Nanobody design against a DUF3791 domain-containing protein from Bacteroidales

How does a binder grip a surface where oily and charged groups sit side by side? This largely helical site mixes aromatic and aliphatic side chains with acids, bases and amides. A partner has to cover the nonpolar parts without stripping water from polar groups that get nothing in return.

Target sequence: MMNKIRYINMCITEFGKKFGMEPHIAFNYLKEYKGIDFLNRYYEAEHQLSLNDAINDLISICKRNGGTVE

Starting nanobody (VHH): QVQLVESGGGLVQAGDSLTLSCAASGRTSDIYDMGWFRQHPGKEREFVASIDSRDGSTYYADSVKGRFTISRDDVKNMVYLQMNSLKPEDTAVYYCAADVVSSSSGDYRIQDYWGQGTQVTVSS

Predicted starting complex, target first:
């Protein structure tokens, strides 16, 4: 549980860095477009990937659920 | 591997309703979500609606909210888009799409699958 929370926070921060977003803006985007849900459901596989691969997965999932960030 | 086949497109008049269907076959147990996109002539595909395969949560583009309804039949592996109060601006090719997430970490990848598209034309 604590490792999962840390991982999700790291993904939020890195997503924000990639797209010039403050962490709270990145979180709201990821929450709205199923990114947080995706990380919760697939943590066991995602945290074994590179962070860059995980961010690319988040970009893809969010876009397919209405997100606009590329 | 997942195959998606759309049906139900056609020519209708403004104000009419249509139901689009998407049949999924193959390894459907790994589908994370399914949805609909549409492509207007000369434009990129845009999101219309999606439905979560696990909990059935639905998501809609603002332009269709209140007029379109996405639903699913888990037994038949079908997803439907009920389109009411159609407008000429809804004219597009509609694509069914699915996000598939592998459970194996060695082969873990998110893959998107797309149908062939079905034309919806709404005349005034």
């Amino acid at each position: 549980m604590m490792n999962k929370i840390r991982y999700i926070n790291m993904c939020i921060t890195e997503f924000g860095k990639k797209f010039g977003m403050e962490p709270h803006i990145a979180f709201n985007y990821l929450k709205e477009y199923k990114g947080i849900d995706f990380l919760n459901r697939y943590y066991e596989a995602e945290h074994q990937l590179s962070l860059n691969d995980a961010i690319n997965d988040l970009i893809s999932i969010c876009k397919r659920n209405g997100g606009t960030v590329e | 591997q997942v195959q998606l086949v759309e049906s139900g497109g056609g020519l209708v008049q403004a104000g009419d309703s249509l139901t689009l269907s998407c049949a999924a076959s193959g390894r459907t147990s790994d589908i994370y979500d399914m949805g609909w996109f549409r492509q207007h002539p000369g434009k990129e595909r845009e999101f219309v609606a999606s439905i979560d395969s696990r909990d059935g949560s639905t998501y809609y583009a603002d332009s269709v909210k209140g007029r379109f309804t996405i639903s699913r039949d888990d037994v038949k592996n079908m997803v439907y888009l009920q389109m009411n109060s159609l407008k000429p601006e809804d004219t597009a090719v509609y694509y069914c799409a699915a996000d598939v997430v592998s459970s194996s970490s060695g082969d873990y990848r998110i893959q998107d699958y797309w149908g062939q598209g079905t034309q919806v034309t709404v005349s005034s």

Every structure and binding outcome here comes from computation, not measurement. Residues are numbered sequentially along each chain, not by an antibody scheme. Each round tests a mutation against the reference, the best design so far, which is initially the starting nanobody.

1. Binder Ile110, in CDR3, rests against target Phe38, Asp57 and Ile61. What follows from mutating Ile110 to Tyr? Result: The mutation is predicted to impair binding. The variant has no reliable placement on the target, so its contacts cannot be read. A long, flat ring may fit poorly where a compact, branched side chain sits.

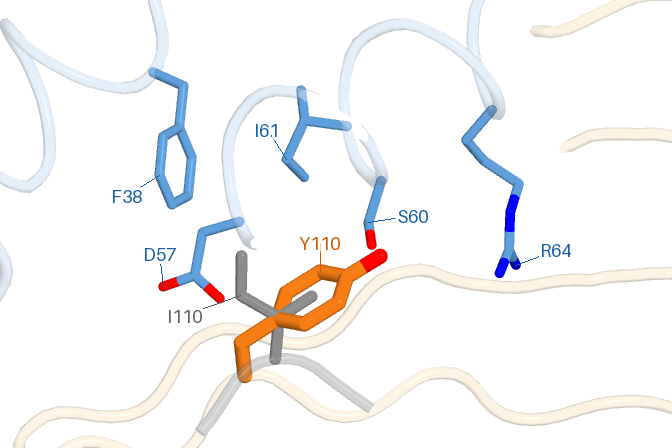
Ile110 to Tyr near target Phe38, Asp57 and Ile61, with the old side chain gray, the new one orange and target residues blue. Each close-up shows one of several predicted models, with close polar atoms joined by dashes; only those that persist from model to model count as bonds in the text.

2. In CDR1, binder Asp33 forms a salt bridge with target Lys34 and a hydrogen bond with target Asn65. How does Asp33 to Trp fare? Result: Predicted binding is far weaker, and the arrangement of the complex is uncertain. The indole cannot pair with lysine's charge as a carboxylate does, and it probably crowds this polar spot.

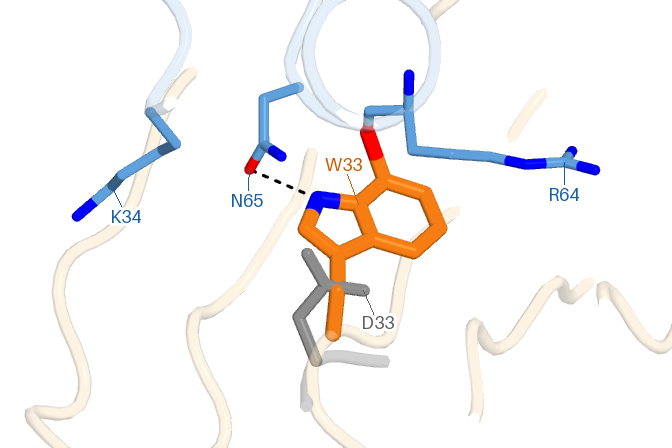
Asp33 to Trp, with target Lys34, Arg64 and Asn65.

3. Binder Tyr59, in CDR2, lies against target Lys34. What does Tyr59 to Glu do beside this positive charge? Result: It is predicted to diminish binding sharply, leaving no dependable model of the complex. An acid could in principle pair with lysine, but the ring's broad contact with that side chain may matter more.

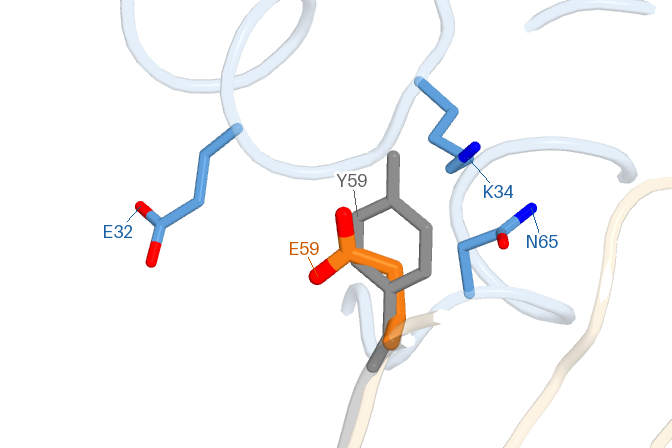
Tyr59 to Glu, with target Glu32, Lys34 and Asn65.

4. Aspartate offers the same charge on a shorter stem. What if the binder ring touching target Lys34 is replaced through Tyr59 to Asp? Result: This too is predicted to be strongly deleterious, and the binding geometry is unresolved. Neither acid stands in for the ring, suggesting that opposite charge is not enough here.

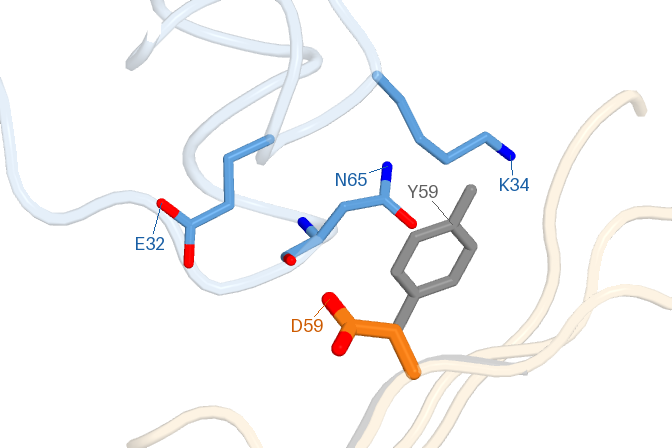
Tyr59 to Asp, laid onto the reference pose, with target Glu32, Lys34 and Asn65.

5. Valine keeps isoleucine's branching but is a carbon shorter. How does binder Ile110 to Val play out against target Phe38, Asp57 and Ile61? Result: Predicted binding is weaker, with no trustworthy position for the nanobody. Even this small trim may leave the side chain short of the surface it covers.

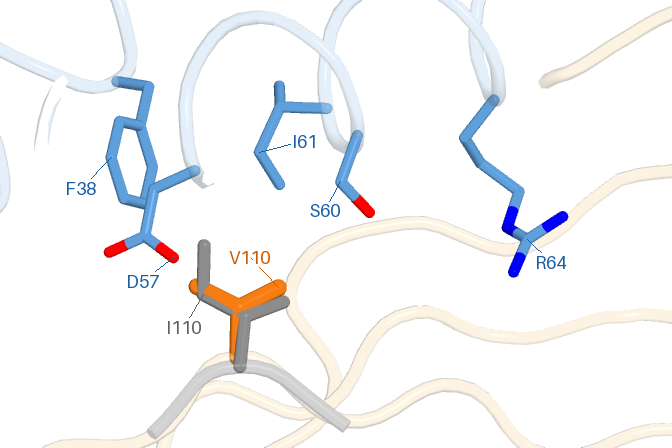
Ile110 to Val, with target Phe38, Asp57 and Ile61.

6. Tryptophan brings much more nonpolar area to the same contact with target Phe38, Asp57 and Ile61. What comes of binder Ile110 to Trp? Result: The mutation is predicted to impair binding severely, and the complex cannot be modelled with confidence. The loss exceeds that with tyrosine, as might be expected if space is limited.

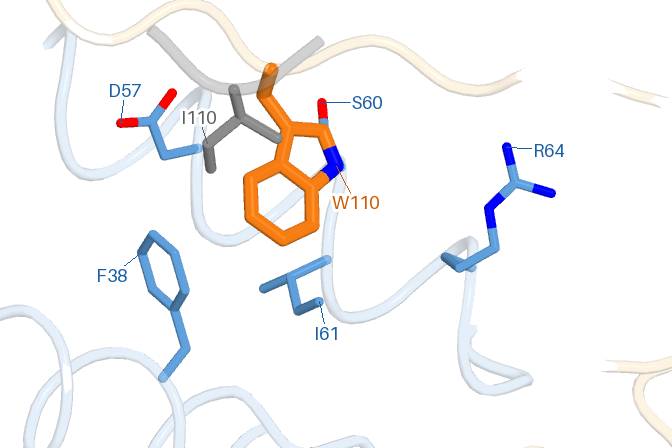
Ile110 to Trp, with target Phe38, Asp57, Ile61 and Arg64.

7. What about binder Ile110 to Ala, which leaves just a methyl group where isoleucine meets target Phe38, Asp57 and Ile61? Result: Predicted binding is much weaker, without a settled orientation. Together, the mutations here suggest a size optimum near isoleucine, with the smallest and largest replacements costing most.

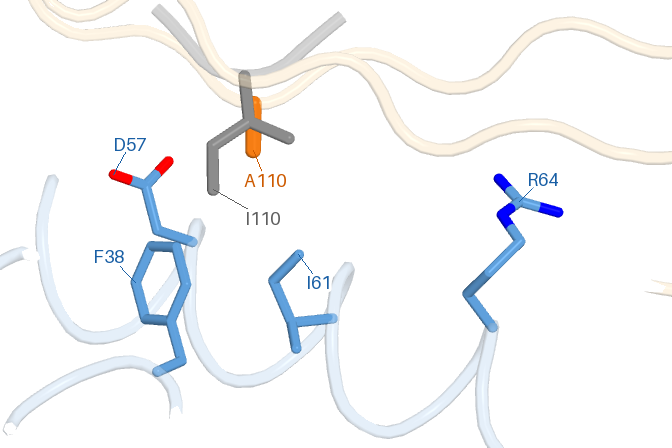
Ile110 to Ala, with target Phe38, Asp57 and Ile61.

8. Binder Tyr59 to Ala removes the ring beside target Lys34 without adding a charge. What is the effect? Result: It is predicted to diminish binding greatly, and the nanobody's placement is in doubt. Since a neutral replacement also suffers, loss of the ring probably explains much of the trouble with the acids.

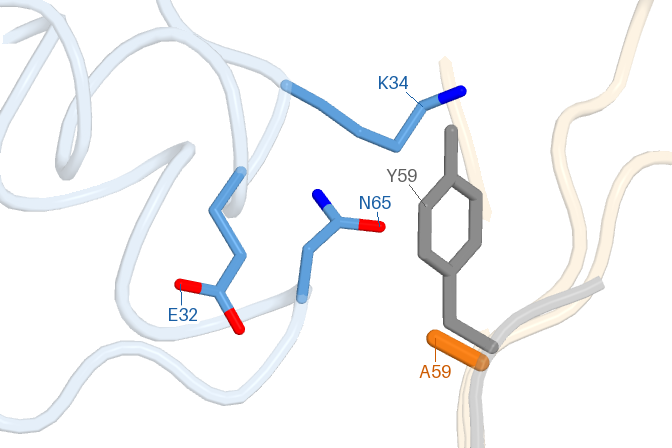
Tyr59 to Ala, with target Glu32, Lys34 and Asn65.

9. Serine, like tyrosine, carries a hydroxyl. How does binder Tyr59 to Ser alter the encounter with target Lys34? Result: The change is predicted to be highly deleterious and yields no credible bound structure. A hydroxyl so near the backbone is unlikely to reach as far, and serine, like the other replacements, offers lysine no flat face.

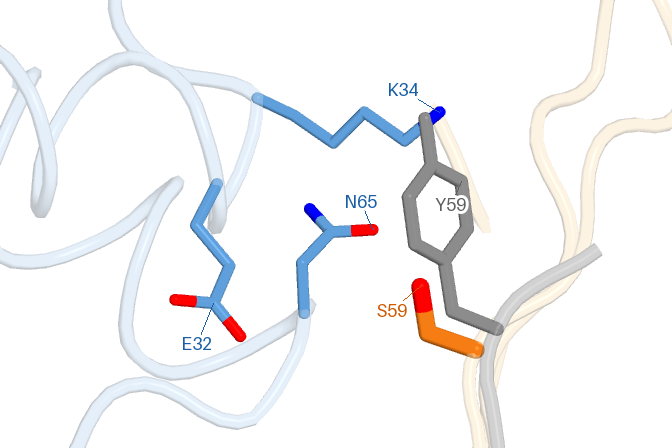
Tyr59 to Ser, with target Glu32, Lys34 and Asn65.

10. Binder Ser50, in CDR2, makes a hydrogen bond to target Asn65. Histidine can also donate and accept such bonds, so where does Ser50 to His lead? Result: Predicted binding is far weaker, and the new contacts cannot be assigned reliably. The imidazole may be too large to present a bonding atom at the distance serine does.

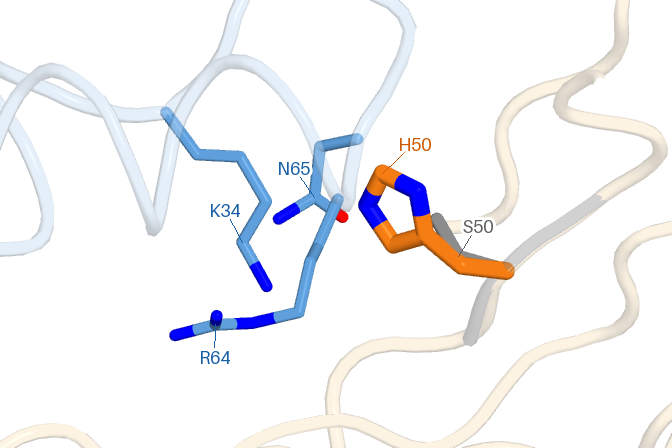
Ser50 to His, laid onto the reference pose, with target Lys34, Arg64 and Asn65.

11. What happens with binder Ser50 to Tyr, which moves the hydroxyl that bonds to target Asn65 out to the tip of a ring? Result: The mutation is predicted to impair binding heavily, with no well-defined complex. The hydroxyl probably overshoots its partner while the ring crowds the interface.

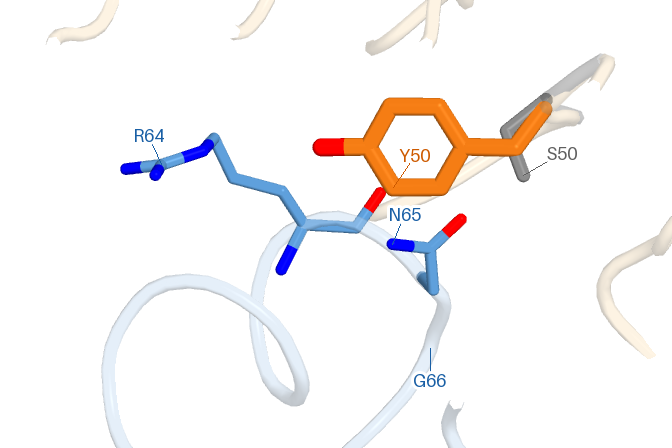
Ser50 to Tyr, laid onto the reference pose, with target Arg64, Asn65 and Gly66.

12. Binder Asp33 to Ser puts a small, neutral, polar group in place of the acid that links target Lys34 and Asn65. What follows? Result: It is predicted to diminish binding, though less than tryptophan does. The bound geometry is again uncertain. Serine probably avoids crowding and may still form a hydrogen bond, but it cannot make the salt bridge.

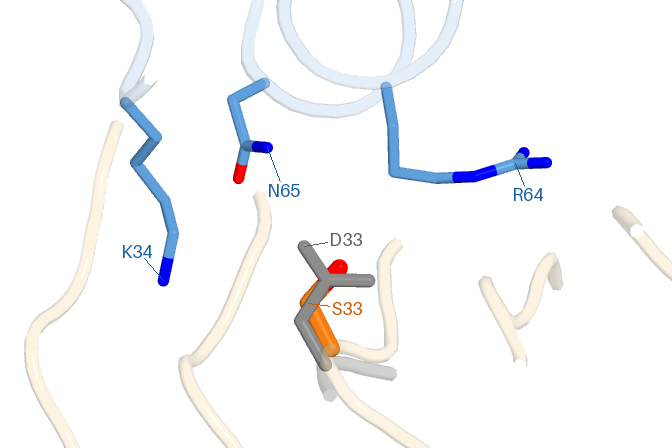
Asp33 to Ser, with target Lys34, Arg64 and Asn65.

13. Binder Arg109, in CDR3, only grazes target Leu49. What does Arg109 to Lys, which keeps the positive charge, do? Result: It is predicted to boost binding greatly, and this design becomes the reference. Lys109 makes no persistent contact with the target. Nearby, binder Tyr108 gains contact with target Tyr42, while binder Ile110 loses touch with target Ile61. The loop may settle differently, but these contacts do not explain so large a gain.

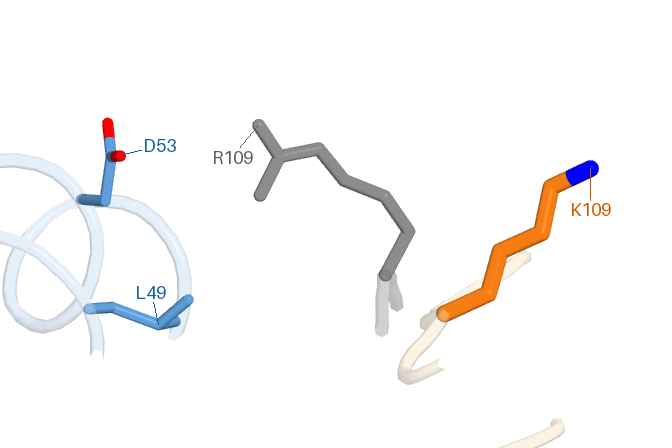
Arg109 to Lys, with target Leu49 and Asp53.

14. Binder Tyr32, in CDR1, nestles among target Lys34, Phe38, Arg41, Tyr42 and Ile61, hydrogen bonding to target Asp37 and the Phe38 backbone. With Lys109 carried forward, how does Tyr32 to Lys fare? Result: Predicted binding is much weaker, and no convincing docked arrangement emerges. Lysine might pair with Asp37, but it likely fills the space poorly and brings positive charge near the target's own Lys34 and Arg41.

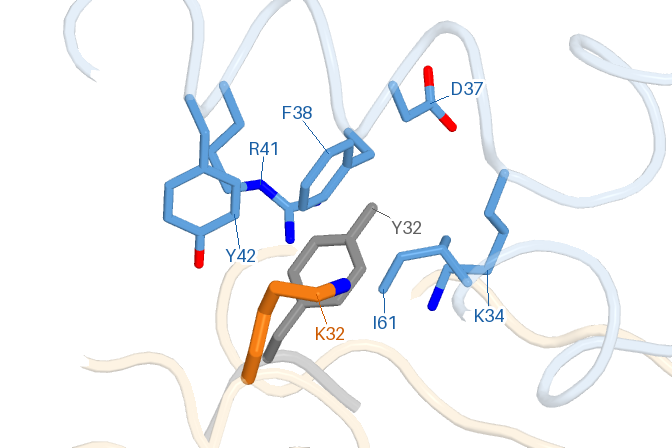
Tyr32 to Lys, with target Lys34, Asp37, Phe38, Arg41 and Tyr42.

15. In the reference, binder Tyr108 of CDR3 covers target Tyr42, Ala45, Glu46 and Leu49 and forms a hydrogen bond to Glu46. What is the consequence of Tyr108 to His? Result: The mutation is predicted to be strongly deleterious. His108 keeps the hydrogen bond and still meets Ala45, Glu46 and Leu49, but not Tyr42, while binder Ile110 regains target Ile61. The smaller, more polar ring probably buries less nonpolar surface, though the modest contact changes only partly explain the loss.

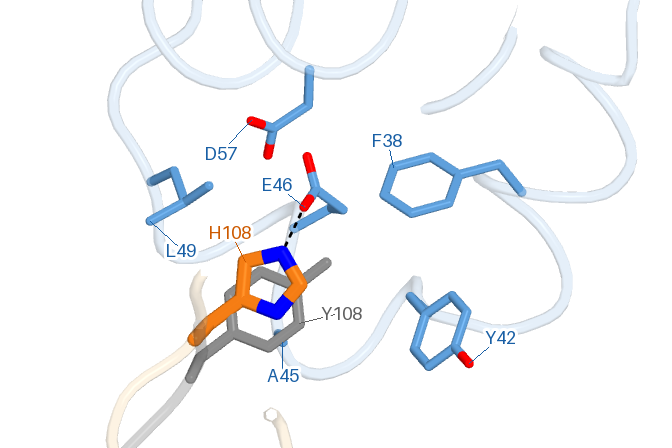
Tyr108 to His, with target Tyr42, Ala45, Glu46 and Leu49.

16. Binder Asp33 still pairs with target Lys34 and bonds to target Asn65. What does Asp33 to Tyr, an aromatic with a polar tip, bring? Result: It is predicted to impair binding severely, leaving the nanobody's position unclear. Every replacement tried here loses the charge, and the bulky ones cost more, pointing to a need for a small acid.

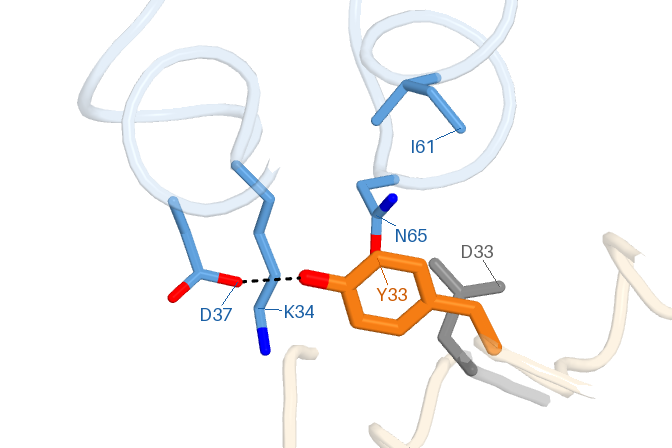
Asp33 to Tyr, with target Lys34, Asp37, Ile61 and Asn65.

17. Binder Ser50 to Gly removes the side chain that bonds to target Asn65. How does the design respond? Result: Predicted binding is far weaker, with no secure model of the interface. Crowding cannot be the cause this time, so the precisely placed hydroxyl probably matters, although glycine may also loosen the backbone.

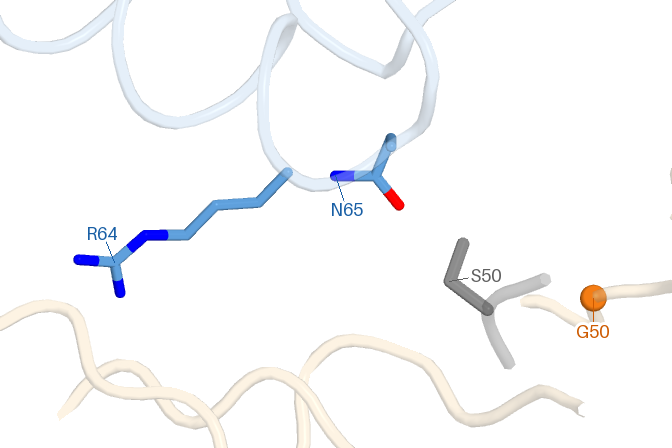
Ser50 to Gly, with target Arg64 and Asn65.

18. Binder Tyr32 to Asn puts a short amide where the ring meets target Lys34, Asp37, Phe38, Arg41, Tyr42 and Ile61. What is the outcome? Result: The mutation is predicted to diminish binding sharply. Asn32 touches target Tyr42, forms hydrogen bonds to it and to Arg41, and makes a backbone hydrogen bond with Lys34. Its contacts with Asp37, Phe38 and Ile61 are gone, and binder Asp99 also loses target Ile61. The new bonds apparently cannot repay the loss of the ring, even though binder Asp52 and Asp55 no longer sit close to the like-charged target Asp37.

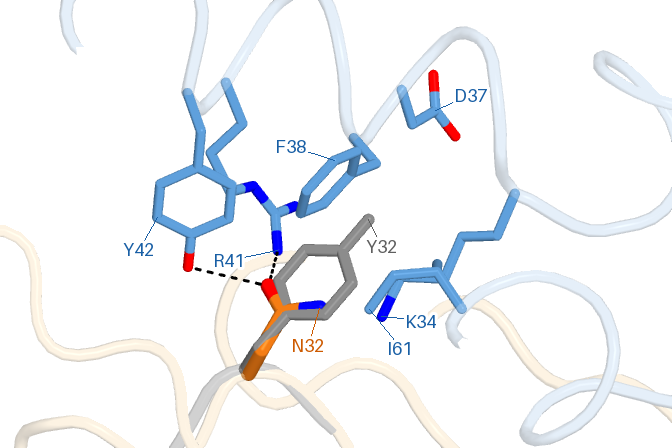
Tyr32 to Asn, with target Lys34, Phe38, Arg41, Tyr42 and Ile61.

19. In the reference, binder Asp112 of CDR3 lies against target Arg64 and forms a salt bridge with it. What happens with Asp112 to Tyr? Result: It is predicted to improve binding, and the variant becomes the reference. Tyr112 gives up the salt bridge but rests on target Ser60 and Arg64. Binder Ala98 and Tyr113 gain backbone hydrogen bonds to that arginine, and framework Trp114 now touches it. Binder Asp99 loses target Ile61, and binder Asp55 is no longer near target Asp37. The arginine probably benefits from fuller enclosure, while Asp99 still balances its charge.

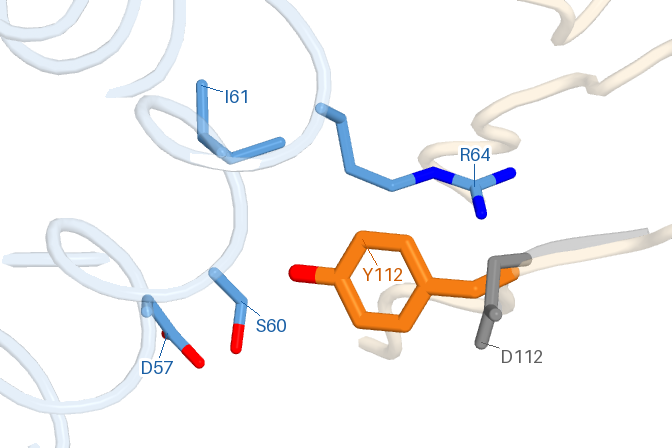
Asp112 to Tyr, with target Asp57, Ser60, Ile61 and Arg64.

The best design overall carries Arg109 to Lys and Asp112 to Tyr. Its predicted binding is far stronger than that of the starting nanobody, and its interface is modelled with confidence.

Final sequence: QVQLVESGGGLVQAGDSLTLSCAASGRTSDIYDMGWFRQHPGKEREFVASIDSRDGSTYYADSVKGRFTISRDDVKNMVYLQMNSLKPEDTAVYYCAADVVSSSSGDYKIQYYWGQGTQVTVSS

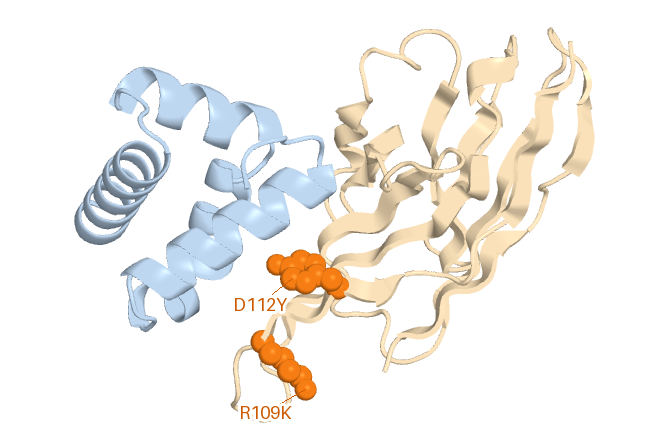
The final complex, with the target pale blue, the binder pale orange and the side chains that differ from the start as orange spheres.

So what does this target want? The predictions favor aromatic cover from binder Tyr32 around target Phe38 and Tyr42, from Tyr59 against target Lys34, and from Tyr108 over target Ala45, Glu46 and Leu49. They favor a mid-sized, branched Ile110 against target Phe38 and Asp57, along with compact polar partners: Asp33 for target Lys34 and Asn65, and Ser50 for Asn65. At binder position 109 they prefer lysine to arginine, for unclear reasons.

Target Arg64 appears best enclosed by binder Tyr112, backbone hydrogen bonds and the framework aromatics Phe37, Phe47 and Trp114, with Asp99 supplying the countercharge. Those framework residues and Asp99 are untested by mutation, as is binder Asp52, which bridges target Lys34 and Arg41.

The predictions argue against enlarging binder positions 33 and 50 or stripping their polar groups, resizing position 110, and trading the tyrosines at 32, 59 and 108 for smaller or charged side chains merely because a hydrogen bond or salt bridge looks possible.